The target was a DUF1844 domain-containing protein from unclassified Candidatus Omnitrophota, possibly a single domain of it. Its binding site was a helical surface of mixed hydrophobic and polar residues, bordered by loops. The binder was an antibody Fv, numbered here sequentially along each chain.

Target sequence: MEEEKKDFVPPKPDFSFFVTTLSLQASIALGQIANPATNKTEEDIVQAKFLIDTLGMLAEKTKGNLNIDESKLLENLLFDLRSVYLSKSKLPLDKKEKND

Starting binder: VH: DVKLVESGGGLVKPGGSLKLSCAASGFTFSSYNMSWVRQTPEKRLEWVAIILKNGNGSYYSDSVKGRFTISRDNAKNTLYLQMSSLKSEDTAMYYCTRSPKIVLPVGYFDYWGQGTSVTVSS VL: DIQMTQSPASLSASVGETVTITCRASGNVFNLLAWYQQKQGKSPQLLVYNARSLADGVPSRFSGSGSGTQYSLKINSLQPEDFGSYYCQHGFGTTATFGGGTKLEIK

Predicted starting complex, target first:
């Protein structure tokens, strides 16, 4: 029943955690997740592009220094973020079903 | 309607192997990351593993890493869990779950199957 | 590697009461926190996602709140169908962790 603060072990920094944090910020800027400061879903395509390009820069700077899991994560995050960015910047006319 | 139907559970001895399947329908399976989540007899929920929508990445809880392999066949709309070196602690109801269409790998689990029971007992 | 502590582990309440369940994380989960309801004999069902958003079909008497490392689920004016178990869950990064659960029983 009690909160046990002393039982918690603080999370250690790692690369996967860091790039996921940036991906979260990009997802907020793409309007996929509500901004926690405003509680509103907003789009800032310029900020989204900056964050996605930052992840791309990190991919280049870390080339050859990531383990398999880190490399796959970063590759998949970038692919998905770029795909969402592209669909929003193209102003698509193809209306998909909400439930997919 | 989104539907997830697990199968392949049963009784198995410690050290044994078992392969679970989850048939998915009602959504574009290849667009979603999928997970296995288990519920122990003590009613604790434990995330087991996730596989990314393109099949090109999978992640495991520490308790199953090296013993379980998650896989998917997007042509058959089926998720799998190959379990090996089973322990009594792996006894649980195993649920197939879907993550939402967001960039993040896991997020949350918007749909759950009915589960398939695995009992590891000597 | 984020740990979750959920409290209380069990709770007795009467129909019409308001209850609050809390969930604490060992690190910031950036509002990527979900709540699930599990009725006896059934699989869990999503109630709240992203800390505050109600899943489709969930009555407005449920509300989620919190940020950073501390989150709450509030159930106003309990109904008979609300009794069961509740779980919090974070999904930041490549892993997920559930809280230990709260069994909500009729007093």
């Amino acid at each position: 029943m009690e909160e046990e603060k002393k039982d918690f072990v603080p999370p250690k920094p790692d690369f996967s955690f860091f790039v996921t944090t940036l991906s979260l910020q990009a997802s907020i800027a793409l309007g996929q997740i509500a901004n926690p400061a405003t509680n509103k879903t907003e789009e800032d395509i310029v900020q989204a592009k900056f964050l996605i390009d930052t992840l791309g820069m990190l991919a280049e700077k870390t080339k050859g220094n990531l383990n398999i899991d880190e490399s796959k994560l970063l590759e998949n995050l970038l692919f998905d973020l770029r795909s969402v960015y592209l669909s929003k910047s193209k102003l698509p006319l193809d209306k998909k079903e909400k439930n997919d | 309607d989104v539907k997830l139907v697990e199968s392949g559970g049963g009784l198995v001895k410690p050290g044994g192997s078992l392969k679970l399947s989850c048939a998915a329908s009602g959504f574009t399976f290849s667009s979603y990351n999928m997970s296995w989540v288990r519920q122990t007899p003590e009613k604790r929920l434990e995330w087991v593993a996730i596989i990314l929508k393109n099949g090109n990445g999978s992640y495991y809880s520490d308790s199953v890493k090296g013993r379980f392999t998650i896989s998917r066949d997007n042509a058959k709309n089926t998720l799998y869990l190959q379990m090996s070196s089973l322990k009594s602690e792996d006894t649980a109801m195993y649920y197939c779950t879907r993550s939402p269409k967001i960039v993040l790998p896991v997020g949350y689990f918007d749909y759950w199957g009915q589960g398939t029971s695995v009992t590891v007992s000597s | 590697d984020i740990q979750m502590t959920q409290s209380p582990a069990s709770l007795s309440a009467s129909v019409g009461e308001t209850v609050t369940i809390t969930c604490r994380a060992s690190g910031n989960v950036f509002n990527l926190l979900a709540w699930y309801q599990q009725k006896q004999g059934k699989s869990p069902q999503l109630l709240v996602y992203n800390a505050r958003s109600l899943a489709d079909g969930v009555p407005s008497r449920f509300s989620g709140s919190g940020s950073g490392t501390q989150y709450s689920l509030k159930i106003n004016s309990l109904q008979p169908e609300d009794f069961g178990s509740y779980y919090c869950q974070h999904g930041f990064g490549t892993t997920a962790t559930f809280g230990g659960g709260t069994k909500l029983e009729i007093k």

At the start, heavy-chain CDR-H3 lay against target Ser23, Leu24, Ile33, Asp80 and Leu81. CDR-H2 met target Asp69, Leu73 and Asn76 and formed a salt bridge with Asp80. The light chain covered the target helix from Phe17 to Leu24 and also reached Phe8, Val9 and Leu73. All structures and effects on binding came from a computer model, and none was measured.

## Design 1: leucine at heavy-chain 103

Leucine in place of heavy-chain Val103 decreased predicted affinity. The valine, in CDR-H3, had rested against target Asp80 and Leu81. With leucine, the model could not place the binder reliably, so there were no new contacts to interpret. The longer side chain may have been hard to accommodate in this version of the interface, and valine stayed.

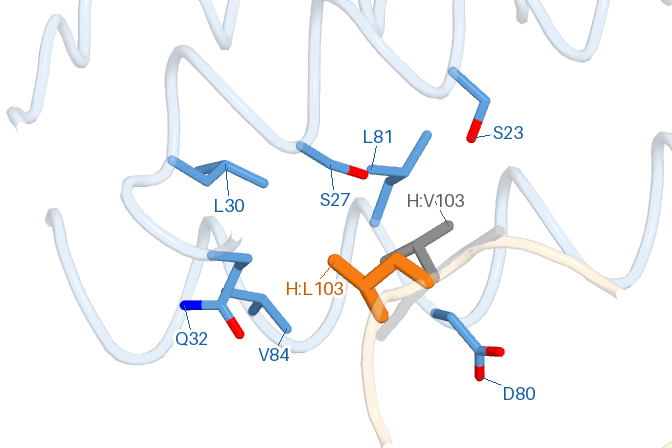
Leucine (orange) in place of heavy-chain Val103 (gray), with target residues including Asp80 and Leu81 in blue. Each close-up shows one of several predicted models, with close polar atoms joined by dashes; only those that persist from model to model count as bonds in the text.

## Design 2: arginine at light-chain 93

With arginine in place of light-chain Gly93, the antibody was less likely to bind, by the model. This CDR-L3 glycine had just grazed target Thr20, and the arginine variant gave no dependable complex. A long, charged side chain may have lacked room so near the helix. The replacement was dropped.

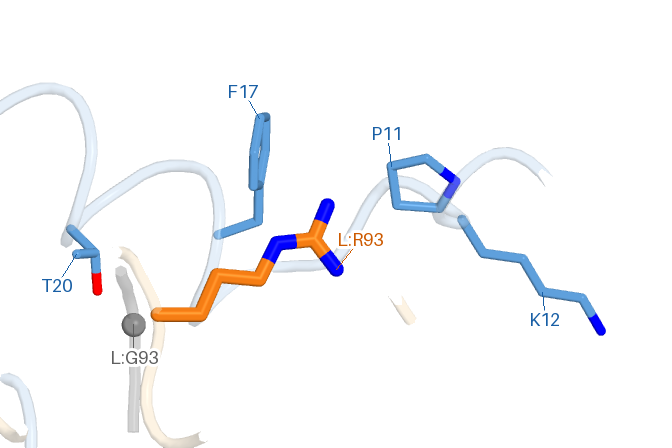
Arginine in place of light-chain Gly93, with target Pro11, Lys12, Phe17 and Thr20.

## Design 3: methionine at light-chain 52

Methionine in place of light-chain Arg52 left predicted affinity about the same. The arginine, in CDR-L2, had only brushed target Asn39, and methionine made similarly faint contact with Pro36 and Asn39. The positive charge seemed to contribute little beside this target loop. The working design was unchanged.

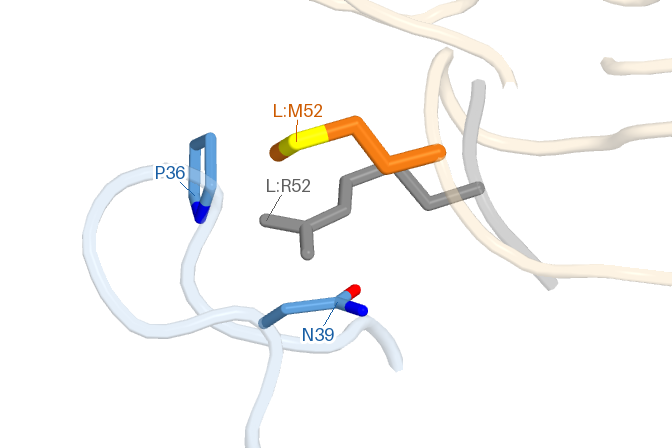
Methionine in place of light-chain Arg52, with target Pro36 and Asn39.

## Design 4: valine at light-chain 52

Predicted affinity held steady with valine in place of light-chain Arg52. The short, branched side chain settled against target Asn39 more fully than arginine had, while light-chain Gln3 lost its hydrogen bond to the backbone of target Val9. These changes may have cancelled, or both may have been minor. Valine was not adopted.

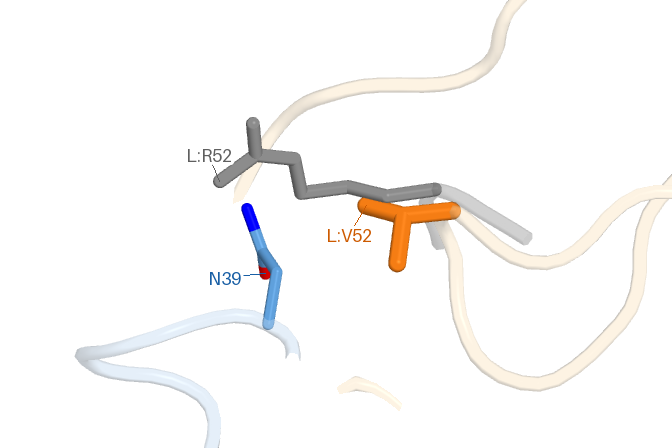
Valine in place of light-chain Arg52, beside target Asn39.

## Design 5: leucine at light-chain 52

Leucine in place of light-chain Arg52 made binding about as likely as before, by the model. Leucine also lay more fully against target Asn39. Elsewhere, heavy-chain Val103 gained contact with target Leu77, and light-chain Phe30 lost contact with target Phe17. The similar results for methionine, valine and leucine suggested a tolerant position at the rim of the interface. Arginine remained.

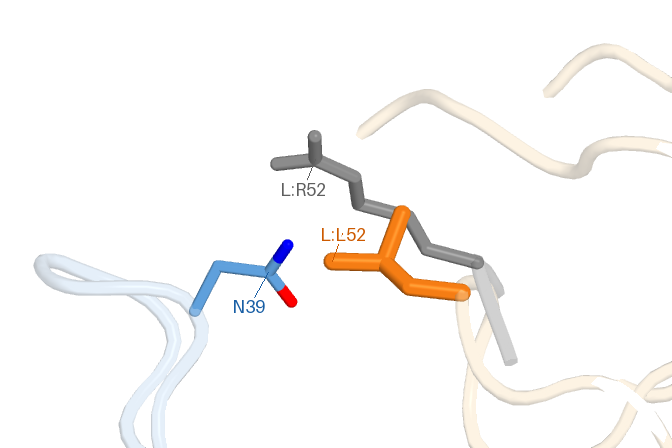
Leucine in place of light-chain Arg52, beside target Asn39.

## Design 6: threonine at light-chain 32

Threonine in place of light-chain Leu32 had little effect on predicted affinity. The CDR-L1 leucine had made hydrophobic contact with target Leu24, which the smaller, more polar threonine hardly reached. That contact appeared dispensable, perhaps because other binder side chains also covered Leu24. The working design kept leucine.

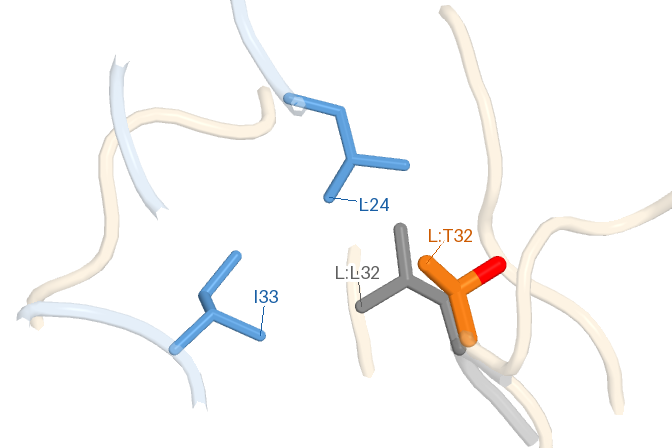
Threonine in place of light-chain Leu32, with target Leu24 and Ile33.

## Design 7: histidine at heavy-chain 32

With histidine in place of heavy-chain Tyr32, predicted affinity was essentially unchanged. Neither ring at this CDR-H1 position made consistent contact with the target, which probably explained the indifference. Tyrosine was retained.

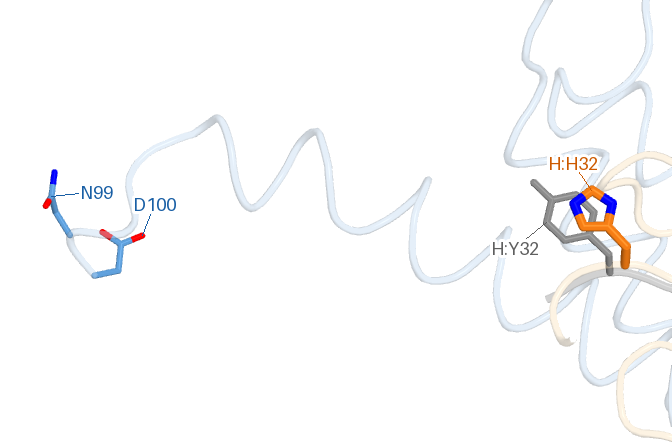
Histidine in place of heavy-chain Tyr32, with target Asn99 and Asp100.

## Design 8: valine at light-chain 92

Valine in place of light-chain Phe92 increased predicted affinity. The CDR-L3 phenylalanine had spread across target Phe17, Thr20, Thr21 and Leu24. Valine kept only the contact with Phe17, and light-chain Leu32 also came away from target Leu24.

The gains appeared in CDR-H3. The backbone of heavy-chain Val103 formed a hydrogen bond to target Ser23, and heavy-chain Leu104 and Pro105 both closed onto target Thr20. The bulky ring, despite its own contacts, may have been holding the neighbouring loop off the helix. This became the working design.

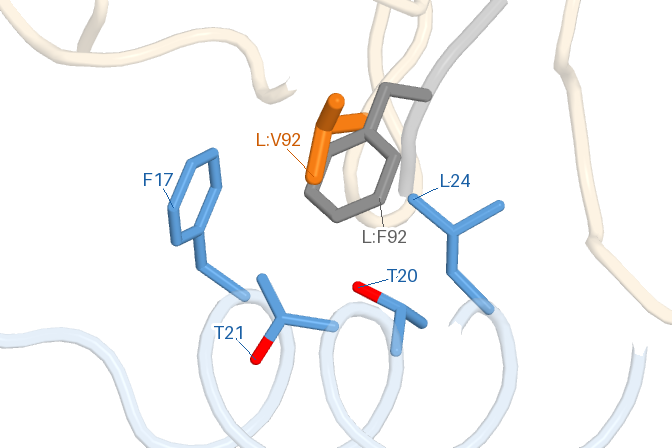
Valine in place of light-chain Phe92, with target Phe17, Thr20, Thr21 and Leu24.

## Design 9: threonine at heavy-chain 59

Threonine in place of heavy-chain Tyr59 made the antibody far less likely to bind, by the model. The CDR-H2 tyrosine had leaned on target Asp69, and without it the model found no convincing arrangement of the complex. Threonine has a hydroxyl too, but it probably lacked the reach and broad surface of the ring. Tyrosine stayed.

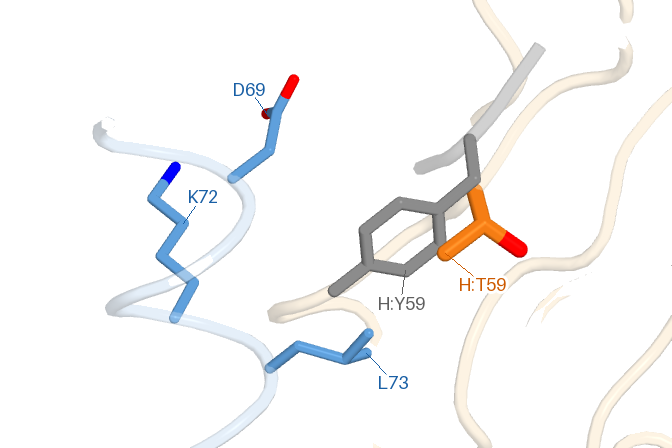
Threonine in place of heavy-chain Tyr59, with target Asp69, Lys72 and Leu73.

## Design 10: threonine at light-chain 53

Threonine in place of light-chain Ser53 scarcely moved predicted affinity. The CDR-L2 serine had hydrogen-bonded to target Asn39, whereas threonine only skimmed it. A bond at the edge of an interface competes with water and is often worth little, which may have been the case here. Serine was kept.

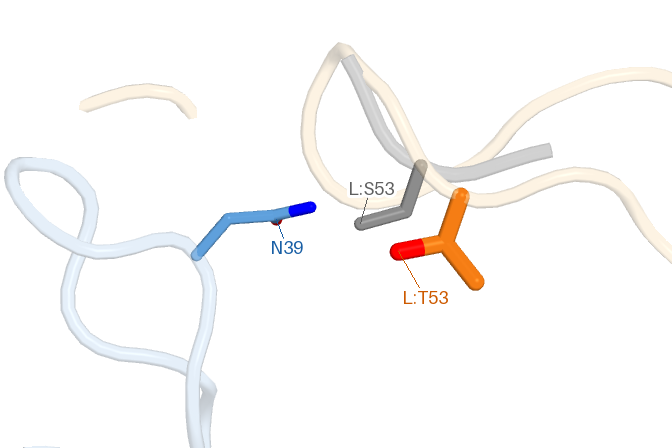
Threonine in place of light-chain Ser53, beside target Asn39.

## Design 11: alanine at light-chain 93

With alanine in place of light-chain Gly93, predicted affinity decreased. In the working design, the glycine backbone hydrogen-bonded to target Thr20. Alanine lost that bond and touched target Phe17 instead. Light-chain Leu32 regained target Leu24, but heavy-chain Val103 lost its backbone bond to target Ser23, heavy-chain Pro105 left target Thr20, and light-chain Ile2 left target Pro11.

Taken with the arginine result, this suggested that even a small side chain here disturbed the close approach to the helix. Glycine remained.

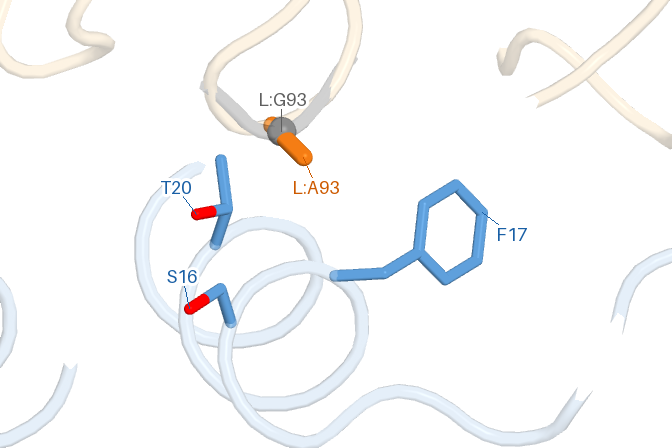
Alanine in place of light-chain Gly93, with target Ser16, Phe17 and Thr20.

## Design 12: tryptophan at light-chain 30

Tryptophan in place of light-chain Phe30 left the antibody about equally likely to bind, by the model. The CDR-L1 phenylalanine had covered target Phe17, Thr21 and Leu24, and tryptophan held Thr21 and Leu24 but gave up Phe17. Either aromatic ring seemed adequate for this largely hydrophobic patch. The working design kept phenylalanine.

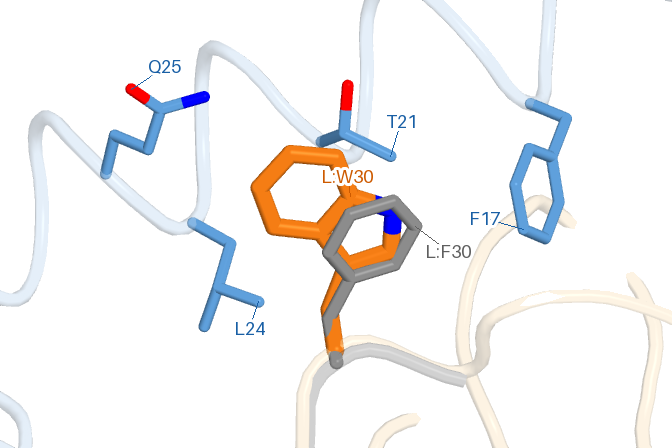
Tryptophan in place of light-chain Phe30, with target Phe17, Thr21, Leu24 and Gln25.

## Design 13: isoleucine at heavy-chain 103

Isoleucine in place of heavy-chain Val103 brought no clear change in predicted affinity. It preserved the backbone hydrogen bond to target Ser23 and the contacts with Asp80 and Leu81, and it also reached target Val84. That modest addition of hydrophobic contact was apparently too small to matter, and the replacement was not carried forward.

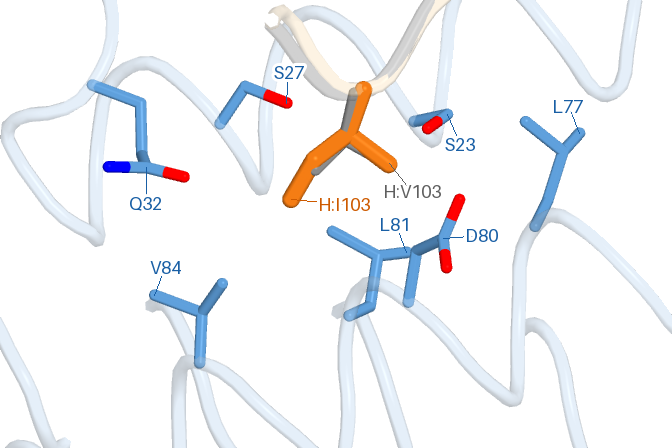
Isoleucine in place of heavy-chain Val103, with target residues including Ser23, Asp80, Leu81 and Val84.

## Design 14: leucine at heavy-chain 103

Leucine in place of heavy-chain Val103, now alongside light-chain Val92, increased predicted affinity. Leucine kept valine's interactions with target Ser23, Asp80 and Leu81 and extended to Ser27, Gln32 and Val84. The backbone of heavy-chain Ile102 also gained a hydrogen bond to target Ser27. Leucine branches farther from the backbone than valine or isoleucine, which may have let it fill the space between the target helices better.

The same replacement had lowered predicted affinity in design 1, and the only sequence difference was at light-chain 92. Removing that phenylalanine plausibly let CDR-H3 sit where leucine could fit. Leucine joined the working design.

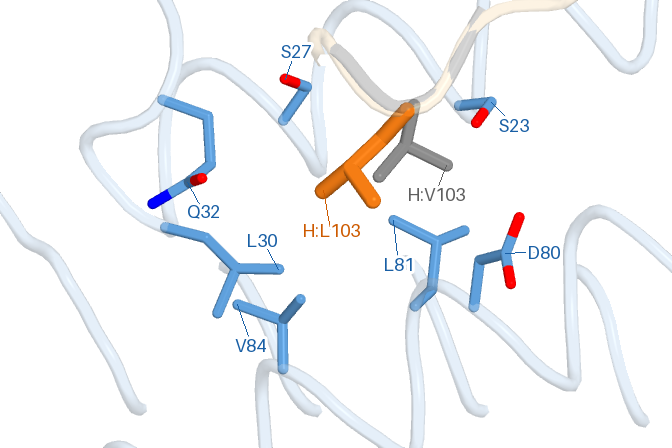
Leucine in place of heavy-chain Val103, with target residues including Ser23, Ser27, Gln32 and Val84.

## Design 15: arginine at heavy-chain 104

With arginine in place of heavy-chain Leu104, predicted affinity decreased sharply. This CDR-H3 leucine had nestled against target Thr20, Ser23 and Leu24, and the arginine variant could not be positioned with any certainty. The likely cost was burying a large, charged group on an uncharged patch at the centre of the interface. Leucine stayed.

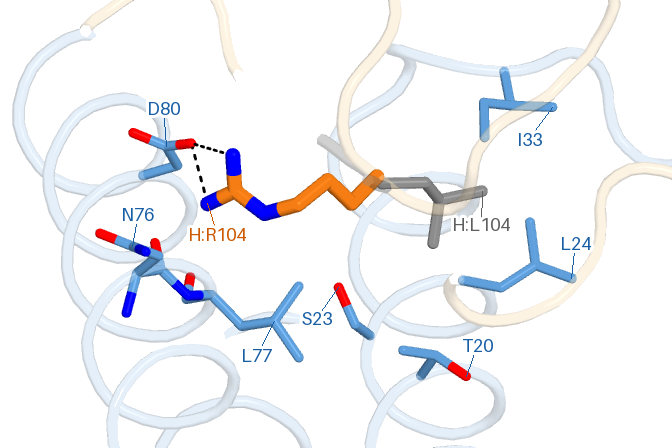
Arginine in place of heavy-chain Leu104, with target residues including Thr20, Ser23 and Leu24.

## Design 16: histidine at heavy-chain 54

Histidine in place of heavy-chain Asn54 made little difference to the modelled likelihood of binding. In the working design, this CDR-H2 asparagine only lightly touched target Asn76, and histidine brushed Phe79 and Asp80 instead. Trading such marginal contacts seemed neutral, and asparagine was retained.

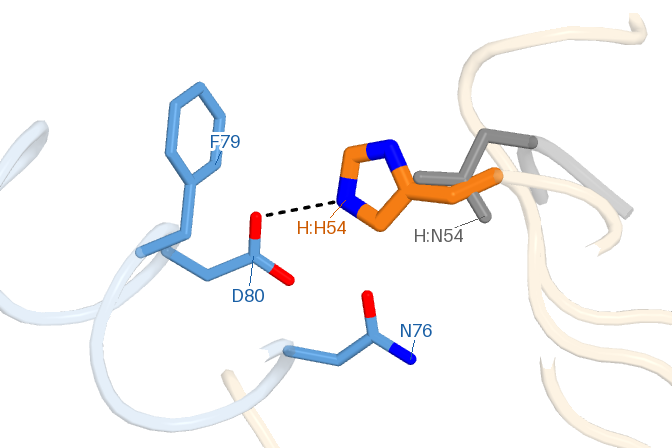
Histidine in place of heavy-chain Asn54, with target Asn76, Phe79 and Asp80.

## Design 17: valine at light-chain 28

Valine in place of light-chain Asn28 kept predicted affinity roughly level. Both side chains at this CDR-L1 position made only glancing contact with target Phe17, so valine was probably too distant to bury much hydrophobic surface. The working design was unchanged.

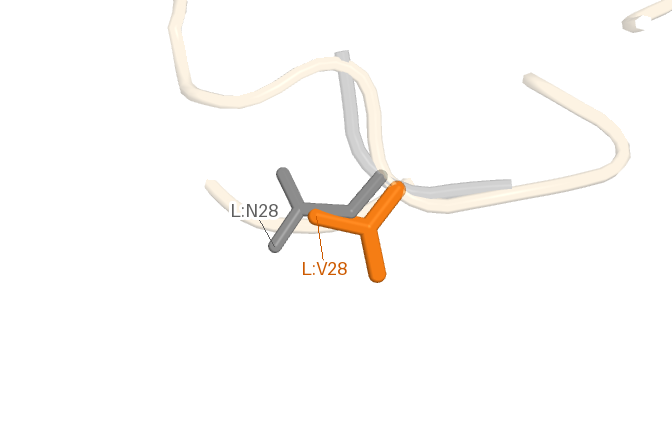
Valine in place of light-chain Asn28, with no target residue near enough to be shown.

## Design 18: tyrosine at heavy-chain 52

Tyrosine in place of heavy-chain Leu52 made the antibody more likely to bind, by the model. Both residues lay against target Asn76, so the direct contact did not explain the gain. Nearby in CDR-H2, heavy-chain Asn56 came to rest on target Lys72 and hydrogen-bonded through its backbone to Asn76. The backbone hydrogen bond to target Thr20 also passed from light-chain Gly93 to Val92. The larger ring may have helped seat CDR-H2 along its target helix. Tyrosine was adopted.

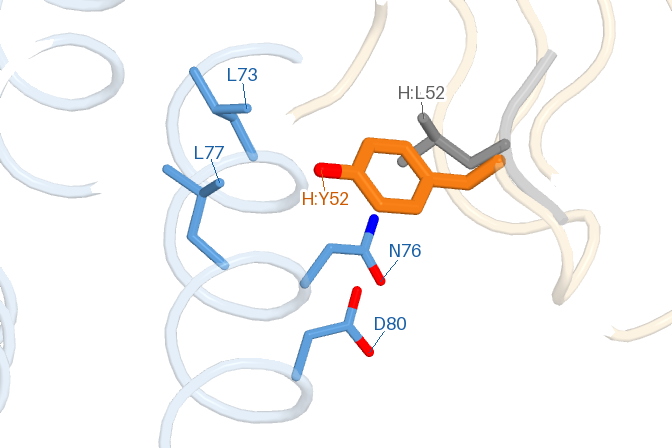
Tyrosine in place of heavy-chain Leu52, with target Leu73, Asn76, Leu77 and Asp80.

## The final design

Design 18 was the best overall, with predicted affinity far above that of the starting antibody and a confidently modelled interface. It carried valine in place of light-chain Phe92, leucine in place of heavy-chain Val103 and tyrosine in place of heavy-chain Leu52.

Final binder: VH: DVKLVESGGGLVKPGGSLKLSCAASGFTFSSYNMSWVRQTPEKRLEWVAIIYKNGNGSYYSDSVKGRFTISRDNAKNTLYLQMSSLKSEDTAMYYCTRSPKILLPVGYFDYWGQGTSVTVSS VL: DIQMTQSPASLSASVGETVTITCRASGNVFNLLAWYQQKQGKSPQLLVYNARSLADGVPSRFSGSGSGTQYSLKINSLQPEDFGSYYCQHGVGTTATFGGGTKLEIK

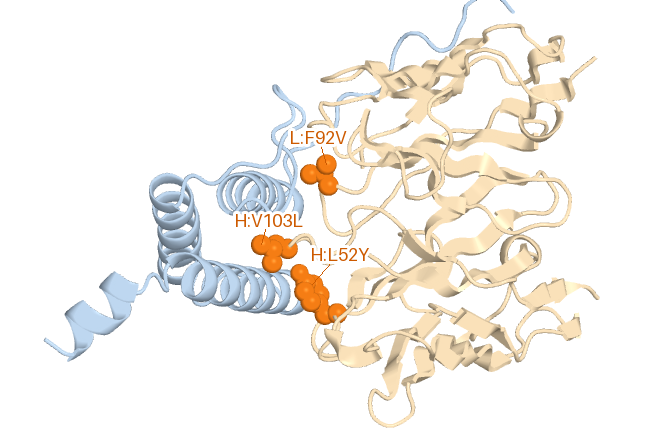
The whole final complex, with the target in pale blue, the binder in pale orange and the side chains that differ from the start as orange spheres.

## What the target wanted from a binder

The predictions favored a hydrophobic CDR-H3 lying close enough for its backbone to hydrogen-bond with target Ser23 and Ser27. Heavy-chain Leu104 covered target Thr20, Ser23 and Leu24, while heavy-chain Leu103 spanned from target Ser27 to Leu81 and Val84. Leucine at 103 was favored only once light-chain 92 was the smaller valine, and glycine was preferred at light-chain 93.

In CDR-H2, the predictions favored tyrosines at heavy-chain 52 and 59, against target Asn76 and Asp69 respectively. The salt bridge from heavy-chain Lys53 to target Asp80 and the light-chain contacts with target Phe8 appeared in both the starting and final designs, but their importance was not tested.

The model disfavored arginine at heavy-chain 104, the short threonine at heavy-chain 59, and either side chain tried at light-chain 93. The replacements tried at light-chain 28, 30, 32, 52 and 53 and at heavy-chain 32 and 54 were tolerated but offered no predicted gain.